# Engineering a minibinder against a Campylobacter lipoprotein

The binder covers a patch of β-strands and neighbouring loops where leucine and isoleucine side chains lie among polar groups and accessible backbone. This surface belongs to the DUF1425 domain of a putative periplasmic lipoprotein from Campylobacter.

Target sequence: MKKLAMFLICAMLFGCAGNSDIVLGDNGYNSNLVSLEAIDRDIVQGINHRFNDLGLLEFQVILKSNSEMDVAYKVIWLDESGFELRNSIDESYKVLRLNANRQISINKLAQDKRAKSFKIYLTTKGL

Starting binder, a helical protein of 89 residues: DEEIEELLRKLRPEDRREFYEVVQEYMDEHQQDIEAVQQFSQLYALFLEYIESGRSEKALRKFLRYIRRNRRLFRRFFRRFRRRIRRRQ

Predicted structure:
Amino acid sequence: MKKLAMFLICAMLFGCAGNSDIVLGDNGYNSNLVSLEAIDRDIVQGINHRFNDLGLLEFQVILKSNSEMDVAYKVIWLDESGFELRNSIDESYKVLRLNANRQISINKLAQDKRAKSFKIYLTTKGL
Amino acid sequence: DEEIEELLRKLRPEDRREFYEVVQEYMDEHQQDIEAVQQFSQLYALFLEYIESGRSEKALRKFLRYIRRNRRLFRRFFRRFRRRIRRRQ
């Protein structure tokens, strides 16, 4: 019983790995959501995003590289009008280590309901 | 837990920001554990519901119930959060 309920909750939050309840973002194709610099497009496997039950924006960027590497990423949250919202933790690049052929995800949660969209910048430059 | 309940009743505005920051830190630390990430996301959602309700008793009890049902997962979280806000008295 509880396993089924937990499974359904997980599916609702992240759309069961990209099901029809969540619009999958472009896989590095749509420059409105993802900006890539000095990174092979194939490293970005997918982008999922949704508003959860309480109206908070969540997104997930799925990454996989065929070689070990570091990736720097920066998240910008946008309000309904497209203006950048200040966020206490998303004002600078953070570094993530990718292991060869292992899938990993960047999971982000909006600080409040003002965030209606996002953009994530990924780069290997200047690490 | 009575200690966590007291903590949540005495929050200051800057403590609310610290709660969010610690939640995101735990999500970053569990990047390959989707279930944990979802549980921390839910924890924050319930926190915001409590704050936006004006700290209503209904929202607080709902929040505390979720914390208690997942006590082992959130034990370290609340230890870190309490440490972060302790100096603000």

All structures and effects described here come from computational prediction, not measurement. Each variant is compared with the parent sequence, the best design up to that point.

## Q39N + Y66F

Binder Q39 in helix 3 and Y66 in helix 4 have no stable contact with the target. The prediction flags Q39N + Y66F as a possible affinity loss.

Neither new side chain engages the target, although binder E21 loses contact with target I89. The contacts offer no clear explanation.

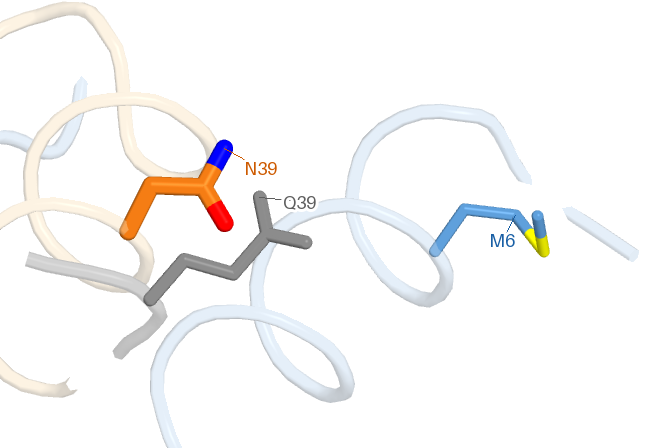
Q39N near target M6, with the old side chain in gray, the new one in orange and the target in blue. These views use one predicted model apiece and draw its polar contacts as dashes; the description keeps to bonds found in a majority of the models.

## V37H

Binder V37, in helix 3, rests against target N107. Compared with the parent sequence, V37H produces much looser predicted binding.

Histidine still touches target N107, but contacts along binder helix 2 rearrange. A larger, polar ring probably fits poorly in valine's place.

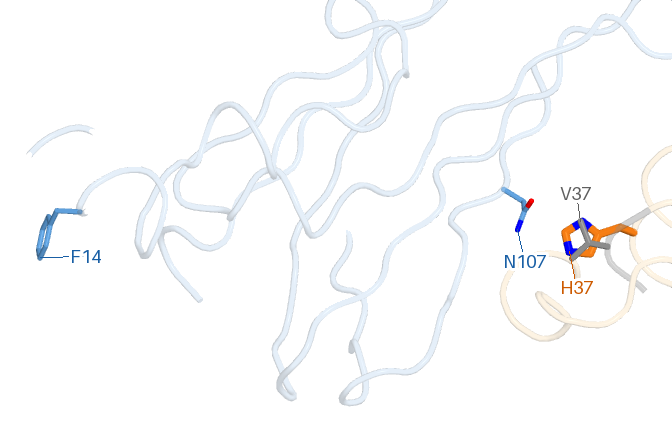
V37H with target F14 and N107.

## I34Q

Binder I34, in helix 3, makes a hydrophobic contact with target F14. The binder with I34Q is predicted to outbind the parent sequence.

Glutamine trades that contact for hydrogen bonds to target Q60 and S105. Its amide, both donor and acceptor, appears to suit these polar strand residues. I34Q is carried forward.

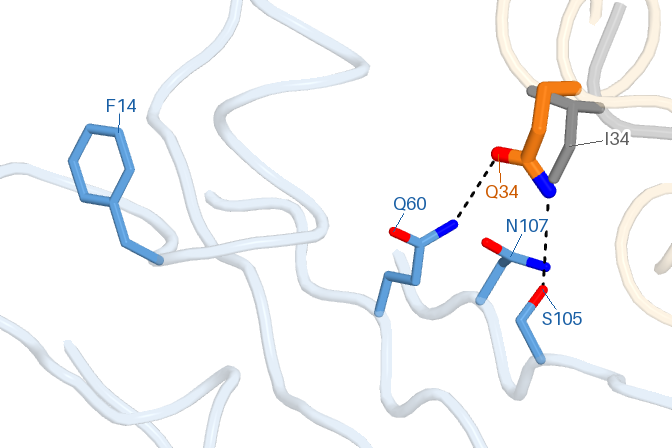
I34Q with target F14, Q60, S105 and N107.

## S41K

Binder S41, in helix 3, hydrogen-bonds to target E58. According to the prediction, the S41K variant binds worse than the parent sequence.

Lysine forms a salt bridge with target E58, but binder R17 leaves target S88, and the backbone of binder Q31 loses its bond to target S105. These distant losses may outweigh the new charge pair.

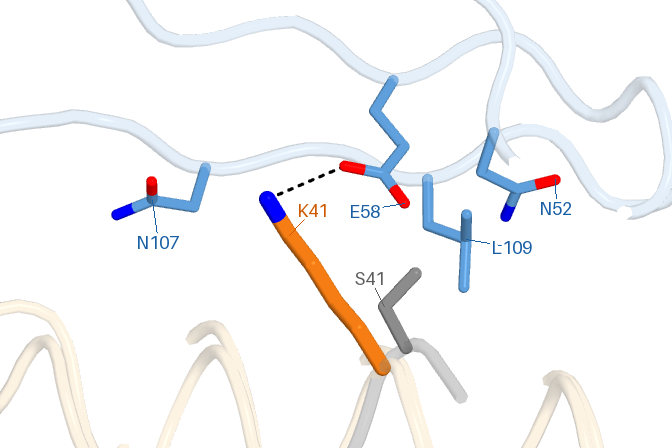
S41K with target N52, E58, N107 and L109.

## Q31H + S41Y

Binder Q31, in the loop between helices 2 and 3, touches target I104 and bonds through its backbone to target S105; binder S41 bonds to target E58. Q31H + S41Y is flagged for a possible loss of predicted affinity.

Histidine keeps the loop contacts and adds a backbone-to-backbone bond with target S105. Tyrosine lies against target E58 and L109 and bonds to the backbone of target F59. The added contacts do not explain the decline, and neither replacement can be singled out.

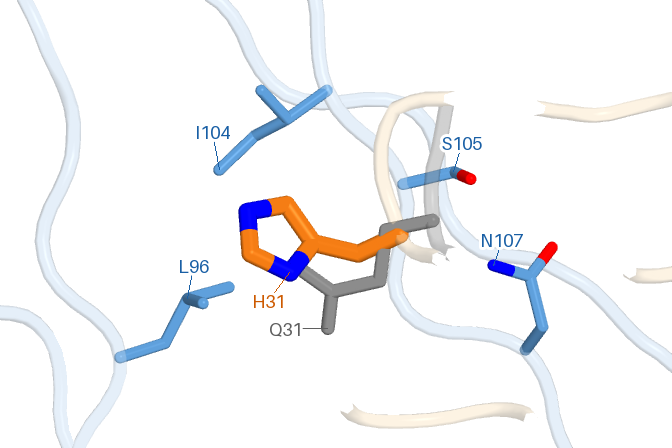
Q31H with target L96, I104, S105 and N107.

## L11V + Q31P + S41K

Binder L11 is a loop residue with no lasting target contact, while binder Q31 meets target I104 and S105, and binder S41 meets target E58. Together, L11V + Q31P + S41K produce tighter predicted binding than the parent sequence.

Proline nestles against target L96 and I104 and pairs its backbone with that of target S105. Lysine again forms its salt bridge, and valine stays out of contact. Because S41K alone is unfavorable, the gain seems to require its companions, plausibly because proline stiffens the loop. All three replacements are retained.

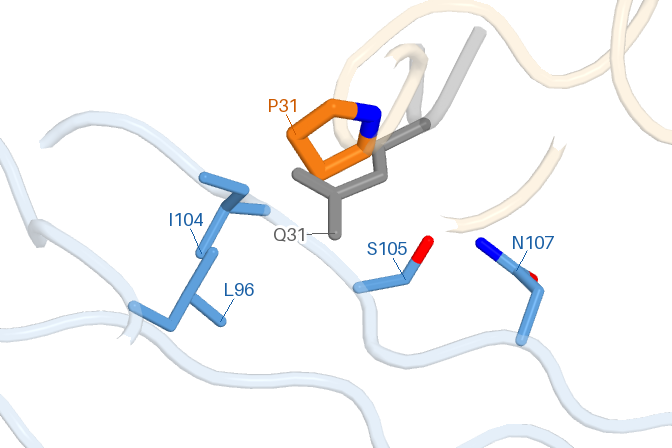
Q31P with target L96, I104, S105 and N107.

## Q32N + A45S

Binder loop residue Q32 hydrogen-bonds to target R102 and touches target I104; binder A45, in helix 3, touches target L54. The binder with Q32N + A45S is expected to outbind the parent sequence.

The shorter asparagine bonds to the backbone of target Q103 and S105, which may fasten the loop to the strand. Serine preserves the contact with target L54 and adds a hydrogen bond to target N52. Either could contribute, and both join the parent sequence.

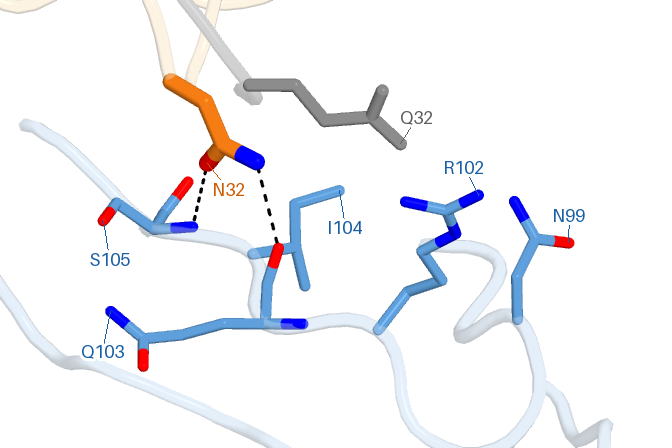
Q32N with target R102, Q103, I104 and S105.

## P31T + Q34L + V37H

Binder P31 now touches target I104 and bonds through its backbone to target N107. Binder Q34 bonds to target Q60, and binder V37 rests on target N107. According to the prediction, the P31T + Q34L + V37H variant binds far worse than the parent sequence.

Threonine keeps only the contact with target I104, leucine merely grazes its polar neighbours, and histidine gains a bond to target N107. V37H is already very costly alone, and the hydrogen bonds lost at positions 31 and 34 may add to the damage.

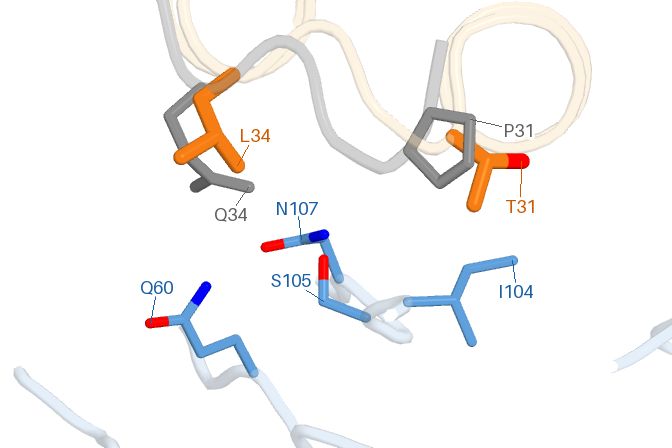
P31T and Q34L with target Q60, I104, S105 and N107.

## R17S + Y20H + Q38S

In helix 2, binder R17 touches target I89, while binder Y20 spans target I89, D90, L109 and Q111, bonding to the aspartate and the leucine backbone. In helix 3, binder Q38 bonds to target R50 and E58. The prediction flags R17S + Y20H + Q38S as possibly neutral for affinity.

The serines make little or no contact. Histidine keeps the backbone bond to target L109 and the contact with target Q111. The lost interactions may be dispensable, or offset by new ones from binder Q24 and M27.

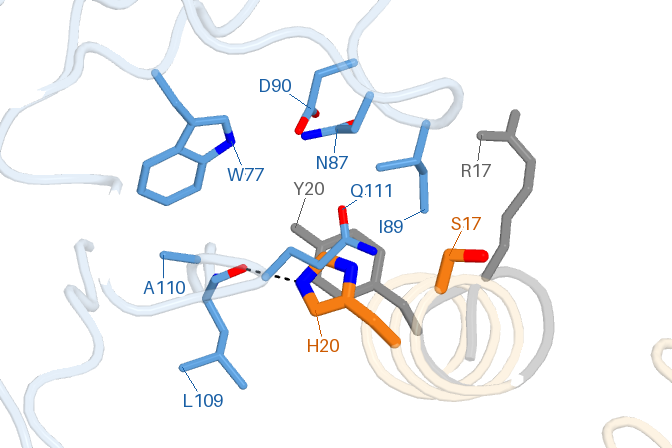
Y20H and R17S with target I89, D90, L109 and Q111.

## D28E + P31N + N32H

Binder D28, in helix 2, forms a salt bridge with target K94. Binder P31 sits against target I104, and binder N32 holds the backbone of target Q103 and S105. Relative to the parent sequence, D28E + P31N + N32H produces looser modelled binding.

Glutamate preserves the salt bridge and asparagine still touches target I104, but histidine finds no stable partner. Losing the bonds at position 32 is a likely cause, perhaps compounded by a more flexible loop.

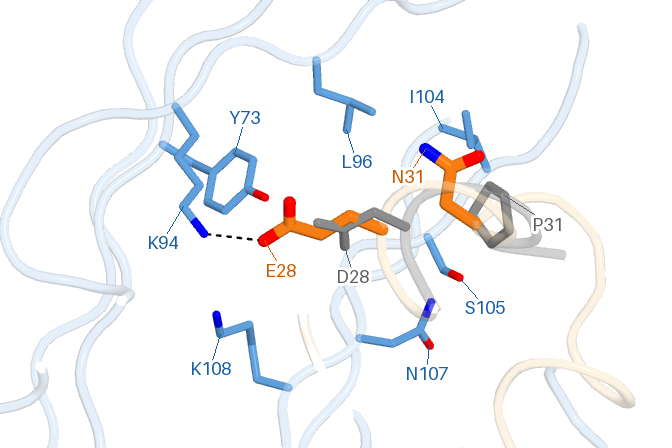
P31N and D28E with target K94, I104, S105 and N107.

## R17E + E21S + Q24R

Along helix 2, binder R17 and E21 both touch target I89, and binder Q24 bonds to target K108 and the backbone of target N107. The binder with R17E + E21S + Q24R is predicted to underperform the parent sequence by a wide margin.

The variant cannot be placed reliably on the target, so its contacts are unknown. Repulsion between the new arginine and target K108 is one possibility, but Q24R is not tested separately.

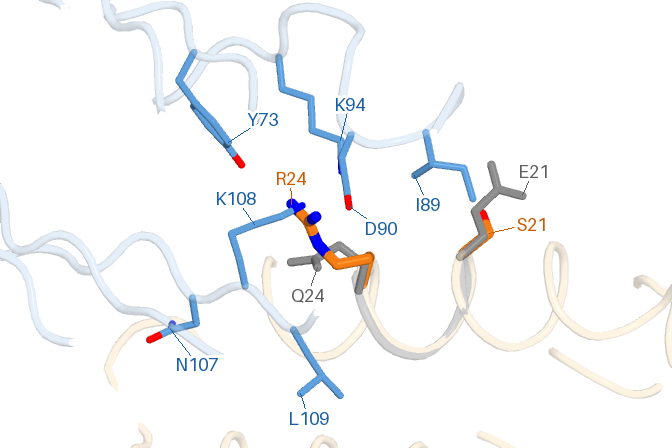
Q24R and E21S, with the variant laid onto the parent's pose, near target I89, N107 and K108.

## N32A

Binder N32 links the loop to the backbone of target Q103 and S105. According to the prediction, the N32A variant binds worse than the parent sequence.

Alanine has no amide and only brushes target Q103 and I104. This single replacement supports the inference that asparagine's hydrogen bonds anchor the loop.

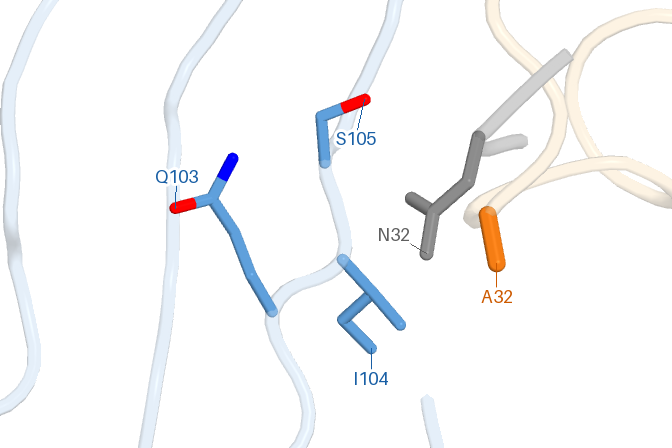
N32A with target Q103, I104 and S105.

## R17E + Q38R

Binder R17 lies against target I89, and binder Q38 bonds to target R50 and E58. R17E + Q38R is flagged as leaving predicted affinity about unchanged.

Glutamate bonds to target S88, while arginine makes no persistent contact. Both positions appear tolerant, which points to E21S, Q24R or their combination with R17E as the source of the earlier large loss. The parent sequence stands.

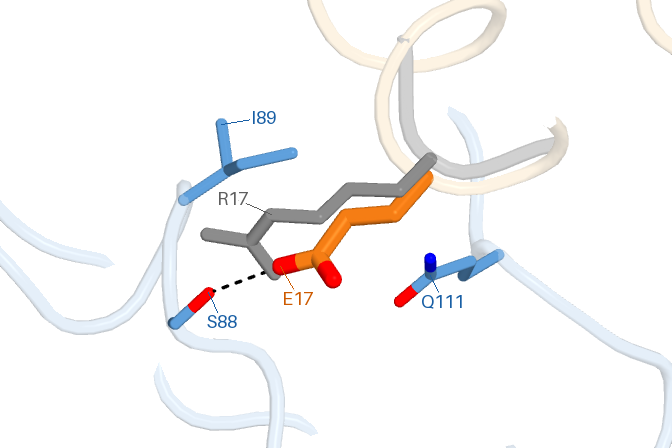
R17E with target S88, I89 and Q111.

## V37Y + K41N + S45M

On helix 3, binder V37 touches target N107, binder K41 pairs with target E58, and binder S45 bonds to target N52. Compared with the parent sequence, V37Y + K41N + S45M produces looser computed binding.

Tyrosine and asparagine both hydrogen-bond to target E58, but the salt bridge disappears. Methionine touches target N52 and L54 without serine's hydrogen bond. Either loss, or the bulk at position 37, could be responsible.

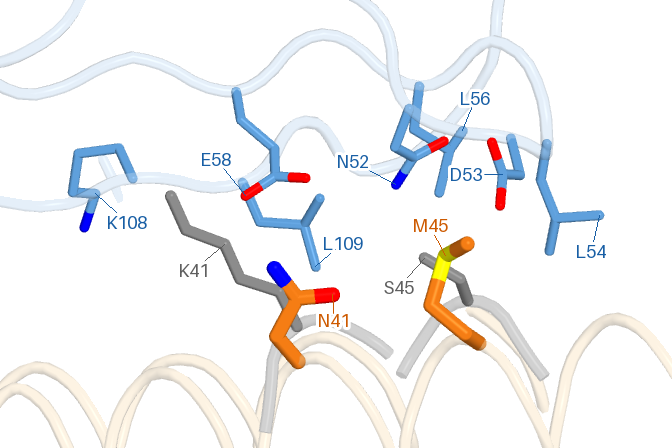
K41N and S45M with target N52, L54, E58 and L109.

## Y20N

Binder Y20 lies across target I89, D90, L109 and Q111. The binder with Y20N is expected to underperform the parent sequence.

Asparagine touches only target Q111. It is probably too short to cover this patch or maintain the backbone bond to target L109.

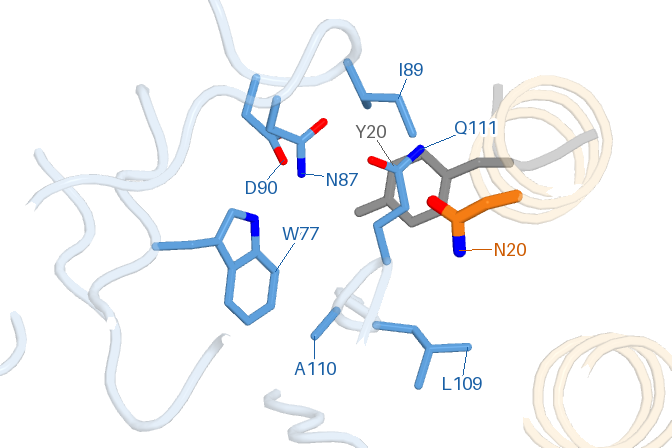
Y20N with target I89, D90, L109 and Q111.

## Y20H

Besides covering that patch, binder Y20 hydrogen-bonds to target D90 and the backbone of target L109. According to the prediction, the Y20H variant binds about as well as the parent sequence.

Histidine gives up target D90 but keeps the backbone bond and rests against target A110 and Q111. Taken with Y20N, this suggests that an aromatic ring able to bond to that backbone is sufficient. Tyrosine is retained.

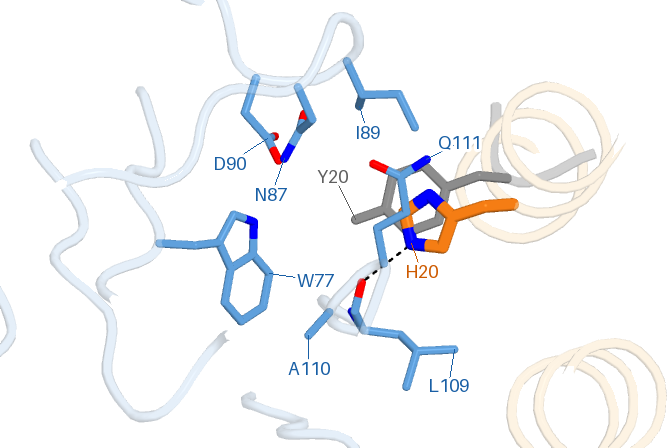
Y20H with target D90, L109, A110 and Q111.

## L11V + Q31P + Q32N + I34Q + S41K + A45S

The best design carries these six replacements. It is predicted to bind far better than the starting binder, and its interface is modelled with confidence.

Final sequence: DEEIEELLRKVRPEDRREFYEVVQEYMDEHPNDQEAVQQFKQLYSLFLEYIESGRSEKALRKFLRYIRRNRRLFRRFFRRFRRRIRRRQ

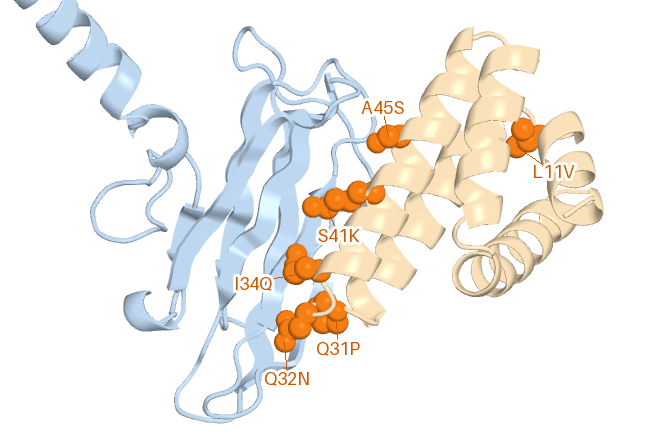
The final complex, with the target in pale blue, the binder in pale orange and the changed side chains as orange spheres.

## What this target wants from a binder

The predictions favor hydrogen bonds along target residues 103 to 111, especially to the backbone. In binder helix 2, they favor tyrosine or histidine at 20, with Q24 kept beside target N107 and K108. In the binder loop and just beyond it, they favor asparagine at 32 and glutamine at 34, each supported by a single replacement. Proline at 31 and lysine at 41 are favored only in combination.

Along binder helix 3, compact valine suits position 37, and serine fits at 45, although its own contribution is not isolated. Binder Y44 and L48 cover target L56, and binder D28 pairs with target K94, but the need for these contacts is untested. Binder positions 17 and 38 appear to accept varied side chains.

The predictions argue against bulky rings at 37, a short side chain at 20, removing the amides at 32 or 34, and replacing positions 17, 21 and 24 together. They also favor judging each added contact by what it displaces, since a new salt bridge can come with losses elsewhere.